# A two-helix minibinder against a Mycoplasma dihydroxyacetone kinase

We start with an 80-residue minibinder that lays two helices across dihydroxyacetone kinase from Mycoplasma sp. NEAQ87857, or possibly one domain of that enzyme. Every structure and binding effect here is a computed estimate, presumably reasonable but never measured.

Target sequence: MRYLMVNIMIVSHSYHLAKGLAKLLEDVKTTNVFIIDYSGGLDVETIGTDYVDINTKVNNLLTANNNDLIIICDLGSSIMTSEMVIDGLDLNNQQRVMIAKTPFVEGGFVAVGLSSVCDTVADLYMKMVEQLPIIK

Starting design: HDEEEEERREERRELMRVFMEAMEELFEEEMEILKKEEERAEKNGNPGKAERIAKEIKEKKPQFKEFVPKVMKILREEEQ

The two are predicted to dock like this:
């Protein structure tokens, strides 16, 4: 039996919202086998998404361990930027990453609650959409 | 035996309250961000985008209320 889990990336237009959710999820997290990181805002005070920061952190998460990665986004533009990052990954890494089309806050809490019982991001996402609505 | 078990139950209830309150605060912050994005769209002359964001806020609020119990159930099961 292999014990793989799923890393979590929080992406928001707000630095404080991304950091706040990520740090709270660290308190919920019961294991160190998966990793949580975040990106939000153009800077601490400026609303927006930072492609370079997201790309750097996604690649870091994919190389830190053998875990798959799920990305939780607050707005459609965060989704679009995250899609651009995924499109830039090699084919093997693309298969390890999904964007959760679920609500932002609810999605983060459900992901951290279920990651330890999922081997792949596809399995995690399937379980998440059983609990939460899909955002188009 | 019974006293120790009741203390653990009370600690779990308090932890779940803390998580639920924190989740509610983050949701309110998310709604504030969406409101700012709506206002920015209006100022930038994009009323279609502003209307879409307003509709999203209206949908997300009752949706959050509906799904909080499911989220809390998952968190309680993880704590076991």
């Amino acid at each position: 039996m292999r014990y793989l889990m799923v890393n979590i990336m929080i992406v928001s237009h707000s630095y404080h919202l991304a950091k706040g959710l990520a740090k709270l999820l660290e308190d919920v997290k019961t294991t160190n086998v998966f990793i949580i990181d975040y990106s939000g805002g153009l800077d601490v005070e400026t609303i927006g998404t930072d492609y370079v920061d997201i790309n750097t952190k996604v690649n870091n998460l994919l190389t830190a361990n053998n875990n798959d990665l799920i990305i939780i986004c607050d707005l459609g533009s965060s989704i679009m930027t995250s899609e651009m990052v995924i499109d830039g990954l090699d084919l093997n890494n693309q298969q390890r990453v999904m964007i959760a089309k679920t609500p932002f806050v609810e999605g983060g809490f459900v992901a951290v609650g279920l990651s330890s019982v999922c081997d792949t991001v596809a399995d995690l996402y399937m379980k998440m959409v059983e609990q939460l609505p899909i955002i188009k | 035996h019974d006293e120790e078990e009741e203390e653990r139950r009370e600690e779990r209830r308090e932890l779940m309250r803390v998580f639920m309150e924190a989740m509610e605060e983050l949701f309110e912050e998310e709604m504030e961000i969406l409101k700012k994005e709506e206002e920015r769209a209006e100022k930038n002359g994009n009323p279609g985008k502003a209307e879409r964001i307003a509709k999203e806020i209206k949908e997300k609020k009752p949706q959050f209320k509906e799904f909080v119990p499911k989220v809390m159930k998952i968190l309680r099961e993880e704590e076991q």

The binder's helix 1 runs along the target helix carrying L17, G20, L21 and L24, with binder L26 at the center, and continues toward the target loops bearing S14, I47 and L75. Helix 2 brings binder F64, F67 and V71 against a patch formed by target E106, F109, V110 and L132.

Edits always refer to the binder. Each trial is compared with the parent, the best design so far.

## The middle of helix 1 and the face of helix 2

Trial 1, E29R+E30H+Q63E+F67M, is predicted to weaken binding severely. The variant cannot be placed reliably, so its contacts are unknown. In the parent, binder E29 grazes target H16 and L17, and binder E30 rests against target L17 and F104. Binder Q63 and F67 both meet target P133. Losing an aromatic ring and adding an acid near target E106 could each be costly, but the edits cannot be separated.

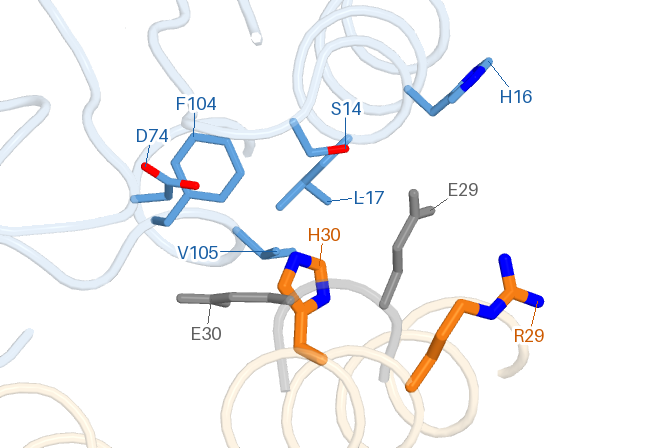
E30H and E29R near target H16, L17 and F104, with the variant laid onto the parent's pose, old side chains in gray, new ones in orange and target residues in blue. Dashes in these pictures mark polar contacts in a single prediction; only those that persist from model to model count as bonds in the text.

Trial 2, E29M+V71M, is favored by the calculation. Where glutamate only brushed target H16 and L17, binder M29 settles against both, plausibly because a flexible, nonpolar side chain suits the leucine. On helix 2, binder M71 keeps target F109 but gives up valine's contacts with target E106 and V110. Binder F19 and M23 also gain contact with target L24. Both methionines carry forward.

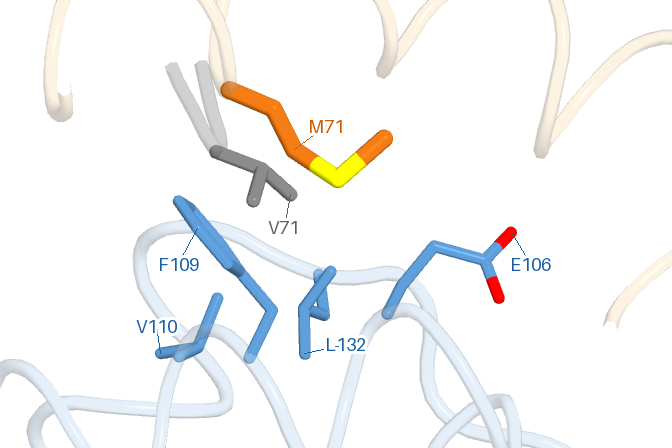
V71M beside target E106, F109, V110 and L132.

Trial 3, E30H+K36R, is predicted to be very damaging, and no dependable binding arrangement emerges. The parent's E30 touches target L17 and F104, while its K36 only skims target I47. These contacts do not explain so large a loss, and neither edit is tested alone.

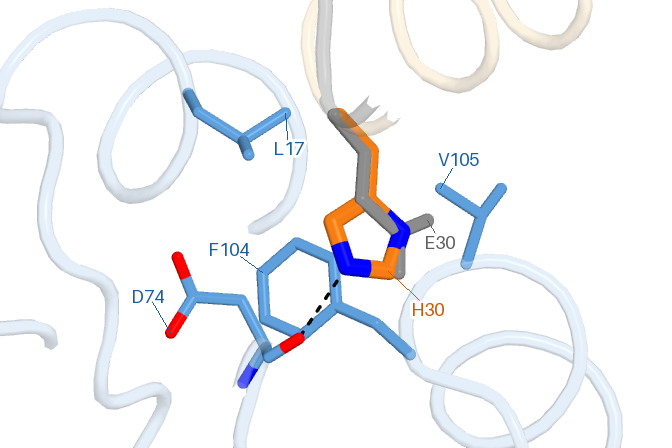
E30H among target L17, D74, F104 and V105.

## Along the target helix from L17 to V28

Trial 4, L15K+R17K+F19H+K36I, is predicted to strengthen binding. Binder H19 loses the phenylalanine's contact with target F109, but keeps target L24 and V28 and adds a hydrogen bond to target D27. Histidine seems suited to this border between nonpolar and acidic surface. Binder I36 now rests on target I47, which lysine hardly reached. Binder K15 just grazes target D27, and binder K17 makes no lasting contact. The four edits enter the parent together and share the credit.

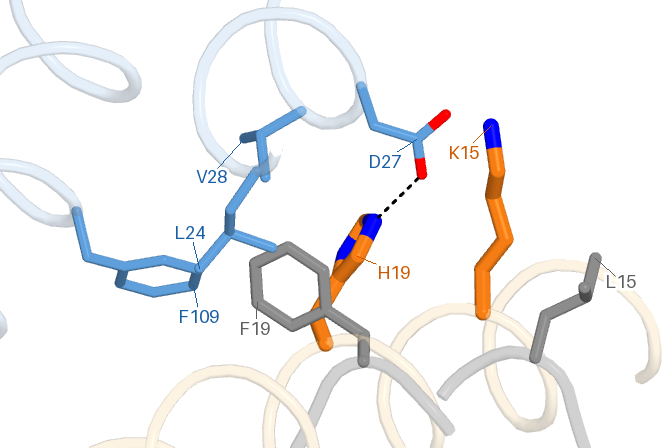
F19H and L15K near target L24, D27, V28 and F109.

The calculation strongly disfavors trial 5, L26V+E30P+R40L+E56L, and finds no convincing placement for it. In the parent, binder L26 reaches target L17, G20, L21, L24 and V105, a spread that the shorter valine may not cover. Proline at binder position 30 probably disturbs helix 1, and leucine cannot supply the side-chain hydrogen bond from binder R40 to the backbone of target I47. Binder E56 has only marginal contacts to lose.

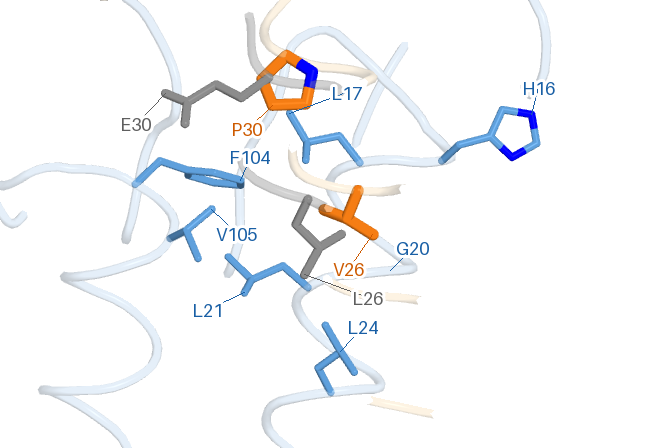
L26V and E30P near target L17, G20, L21, L24 and F104.

With trial 6, L26K+I33L+R40A+F67V, binding is predicted to weaken sharply, and the position of the binder is again uncertain. Lysine would bring a charge into the nonpolar seat of binder L26. Alanine removes the arginine that bonds to target I47, and valine shrinks the side chain covering target E106, F109, V110 and L132. The edit to binder I33, beside target S14 and I47, is chemically the mildest.

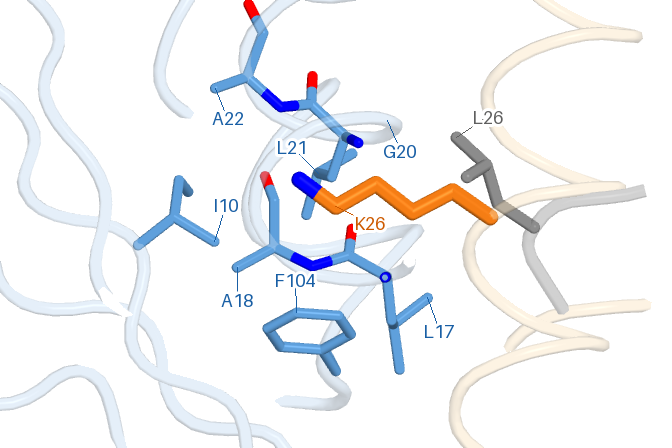
L26K near target L17, G20, L21 and F104, with the variant laid onto the parent's pose.

Trial 7, H19W+A22R+L26Y+K60V, is also predicted to be highly damaging. Binder W19 and R22 keep the contacts of the residues they replace. Binder Y26 gains a hydrogen bond to the backbone of target G20 but loses target L21 and V105, suggesting that the ring fits less well than leucine. Binder V60 drops the lysine's hydrogen bond to the backbone of target D74 and only brushes target I135.

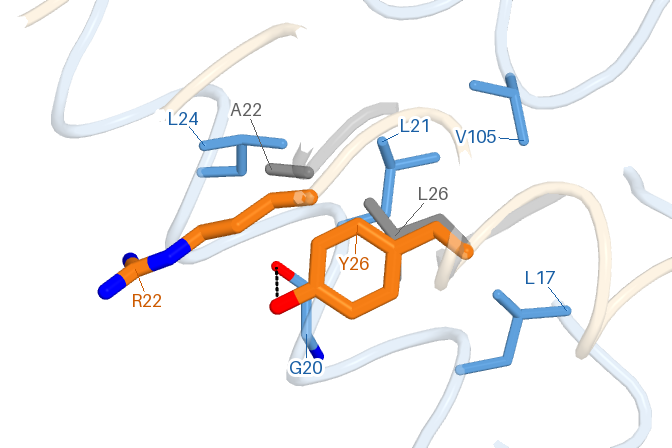
L26Y and A22R beside target L17, G20, L21, L24 and V105.

## The target loops around H13, I47 and D74

Trial 8, M23L+I33W+E37W+Q63D, is heavily disfavored by the calculation. Binder W33 adds target H13 and L75 to the isoleucine's contacts, and binder W37 touches those same residues, as glutamate did. But the whole binder shifts, and its L34 and I36 lose target L75 and I47, perhaps because the large rings crowd the loops. Binder L23 also loses target V105, and binder D63 leaves target P133.

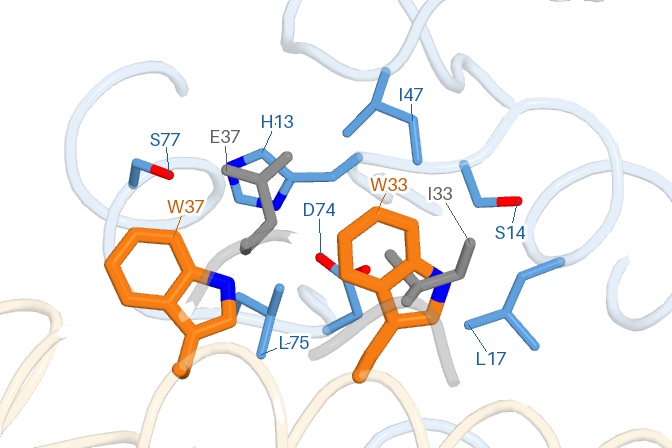
I33W and E37W among target H13, S14, I47 and L75.

Trial 9, E30H+Q63H, is predicted to be tolerated, with no real change in binding. Binder H30 keeps target L17 and F104 and adds a hydrogen bond to the backbone of target D74. Binder H63 holds target P133 and also reaches I135. Possibly offsetting this, binder K70 loses its hydrogen bond to the backbone of target Q131. The parent stays, but we learn that H30 can fit, so the losses in trials 1 and 3 may reflect its companion edits or the earlier parents.

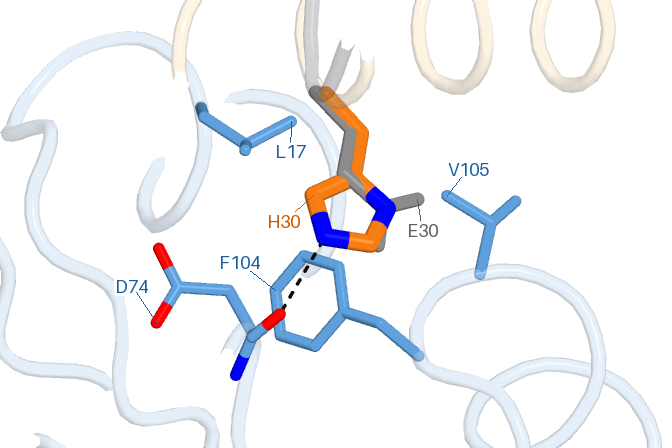
E30H beside target L17, D74, F104 and V105.

Trial 10, M23Q+L34A+R40M+F64Y, is predicted to weaken binding greatly and yields no trustworthy complex. Glutamine puts a polar amide where binder M23 meets target L24, V105 and F109, all nonpolar. Alanine shortens the reach of binder L34 toward target L75, and methionine lacks the arginine's hydrogen-bonding group for target I47. Tyrosine adds a hydroxyl to binder F64, beside target E106. Any of these could contribute.

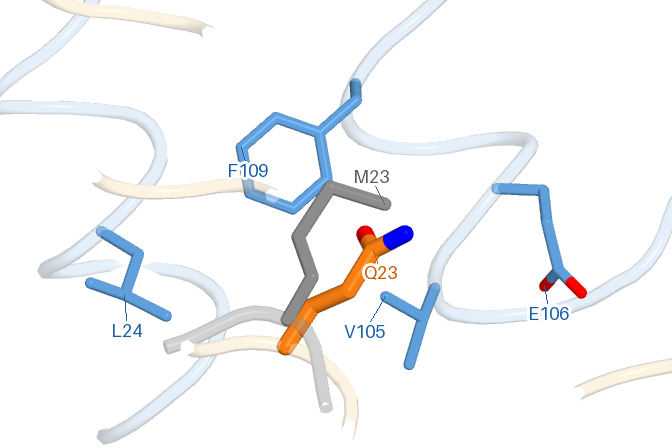
M23Q near target L24, V105, E106 and F109.

## Around target E106 and the neighboring loops

Trial 11, M23Y+K60A+F64Y+K70E, is predicted to be damaging. Binder Y23 keeps target V105 and forms a hydrogen bond to target E106, but leaves target L24 and F109. Binder A60, Y64 and E70 all lose steady contact, and with it the parent's hydrogen bonds to target D74, E106 and Q131, respectively. The new polar contact apparently cannot make up for these losses.

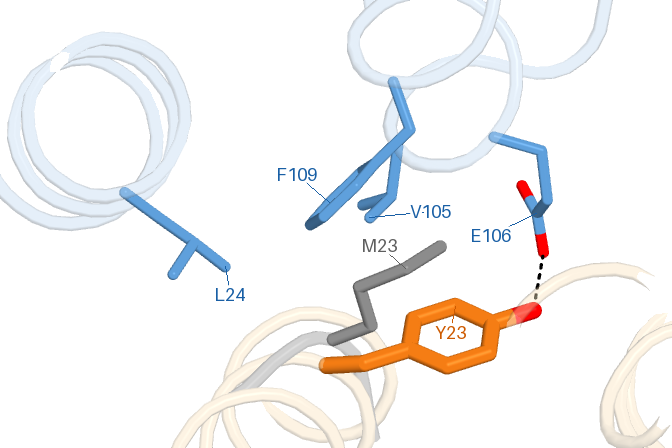
M23Y beside target L24, V105, E106 and F109.

The calculation disfavors trial 12, L34V+K60I. Binder V34 still meets target L75, though with a shorter side chain. Binder I60 gives up the hydrogen bond to the backbone of target D74 and makes only glancing contact with target E106 and I135. Both new residues branch close to the backbone, which helices tend to dislike, but the contacts do not settle the cause.

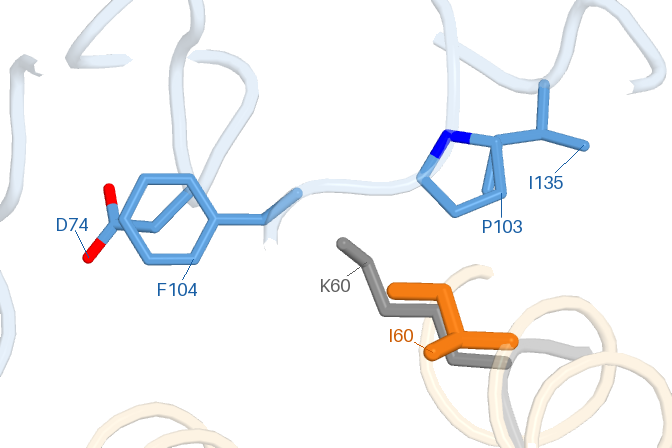
K60I near target D74, P103, F104 and I135.

Trial 13, E37K+K60L, is predicted to leave binding about the same. Binder K37 stays against target H13 and L75 and adds a hydrogen bond to that histidine, while binder R40 loses its hold on target I47. Binder L60 trades the bond to target D74 for contact with target P103. That bond therefore looks dispensable, and its loss alone is unlikely to explain trial 12. The parent is unchanged.

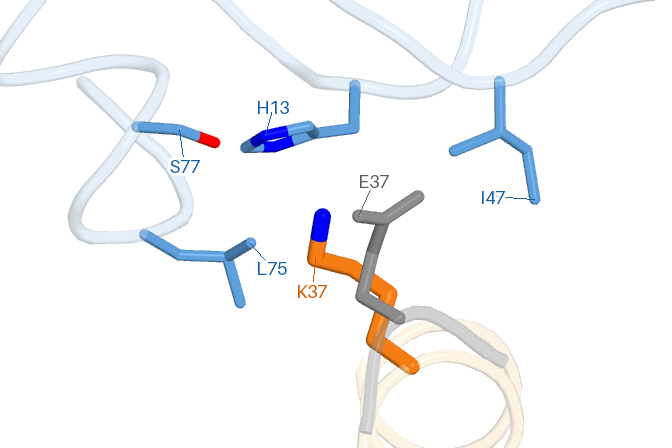
E37K among target H13, I47, L75 and S77.

Trial 14, A22N+I33V+E56A+F67Q, is predicted to weaken binding. Binder Q67 keeps target E106 and L132 and picks up P133, but loses target F109 and V110, which probably prefer a nonpolar ring to an amide. Binder V33 loses target I47 and only skims S14. Binder N22 stays on target L24, and binder A56 has no steady contact. Elsewhere, the hydrogen bond from binder H19 to target D27 disappears.

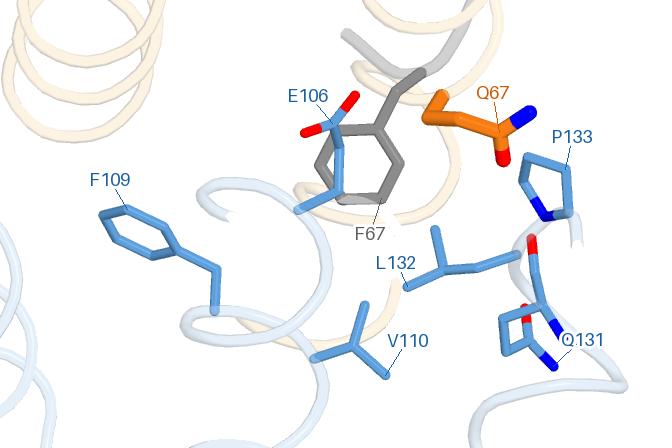
F67Q beside target E106, F109, V110, L132 and P133.

## Contacts with target L24, D74 and F109

Trial 15, A22I+E30H+K60N+Q63H, is predicted to be advantageous. Binder I22 offers target L24 more nonpolar surface than alanine does, and binder H30 again bonds to the backbone of target D74. Binder N60 gives up the lysine's bond to that residue and rests against target I135. Binder H63 keeps target P133 and now forms a hydrogen bond to target E106. The histidines alone were neutral on this same parent in trial 9, so the gain appears to need A22I, K60N or both, perhaps acting with them. All four edits carry forward.

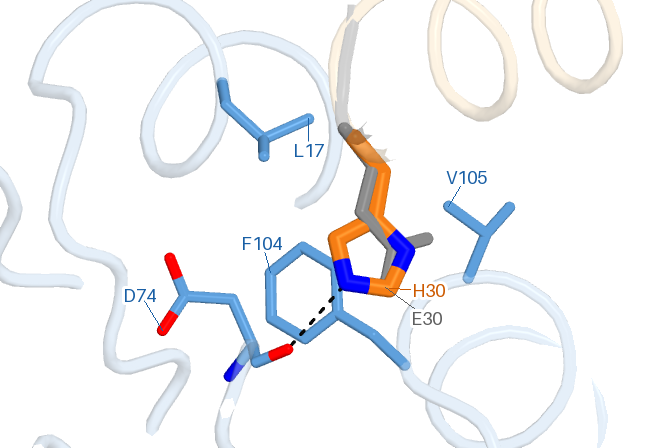
E30H with target L17, D74, F104 and V105 around it.

Trial 16, M20V+I33L, is predicted to be tolerated but brings no gain, so the parent stays. Binder V20 loses the methionine's contact with target F109. Binder L33 keeps target S14 and I47 and adds H13 and D74. Nearby, binder E37 loses target H13, and binder R40 loses its hydrogen bond to target I47. The gains and losses may simply balance.

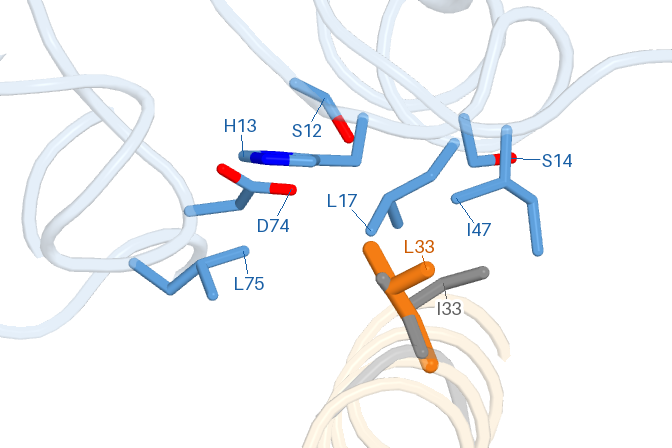
I33L among target H13, S14, I47 and D74.

## What this target wants from a binder

The best design comes from trial 15 and carries L15K+R17K+F19H+A22I+E29M+E30H+K36I+K60N+Q63H+V71M. It is predicted to bind far more strongly than the starting design, through a confidently modelled interface.

Final design: HDEEEEERREERREKMKVHMEIMEELFEMHMEILKIEEERAEKNGNPGKAERIAKEIKENKPHFKEFVPKMMKILREEEQ

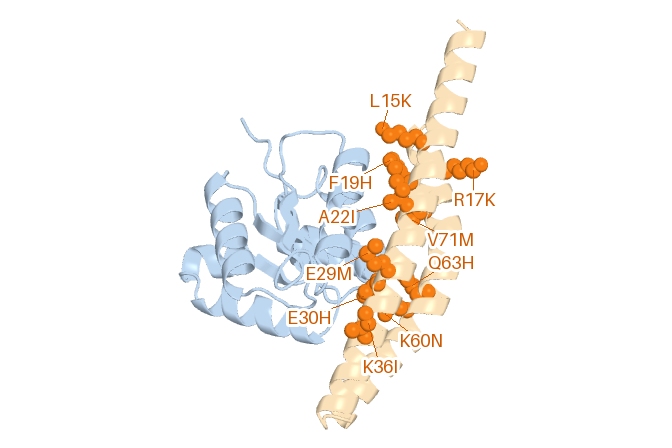
The whole final complex, with the target in pale blue, the binder in pale orange and side chains that differ from the start as orange spheres.

The predictions favor a nonpolar core: binder L26 against target L17, G20 and L21, binder M23 between target L24 and F109, and the rings of binder F64 and F67 over the patch from target E106 to V110. Every variant altering one of these is disfavored, although always with other edits present. Around the core, the favored designs put binder I22 on target L24, M29 on target L17, I36 on target I47 and M71 on target F109. Binder position 33 accepts isoleucine or leucine, and binder L34 and R40 are best kept for target L75 and I47.

At the polar borders, the predictions favor side chains that combine close contact with a hydrogen bond, as binder H19, H30 and H63 do with target D27, D74 and E106. Binder position 60 has more latitude, accepting lysine, leucine or asparagine in the combinations tried.

The results caution against polar or charged side chains in the core, proline within helix 1, paired tryptophans against the loops, and acids at binder position 63, near target E106. Above all, they discourage giving up a nonpolar core contact to gain a hydrogen bond.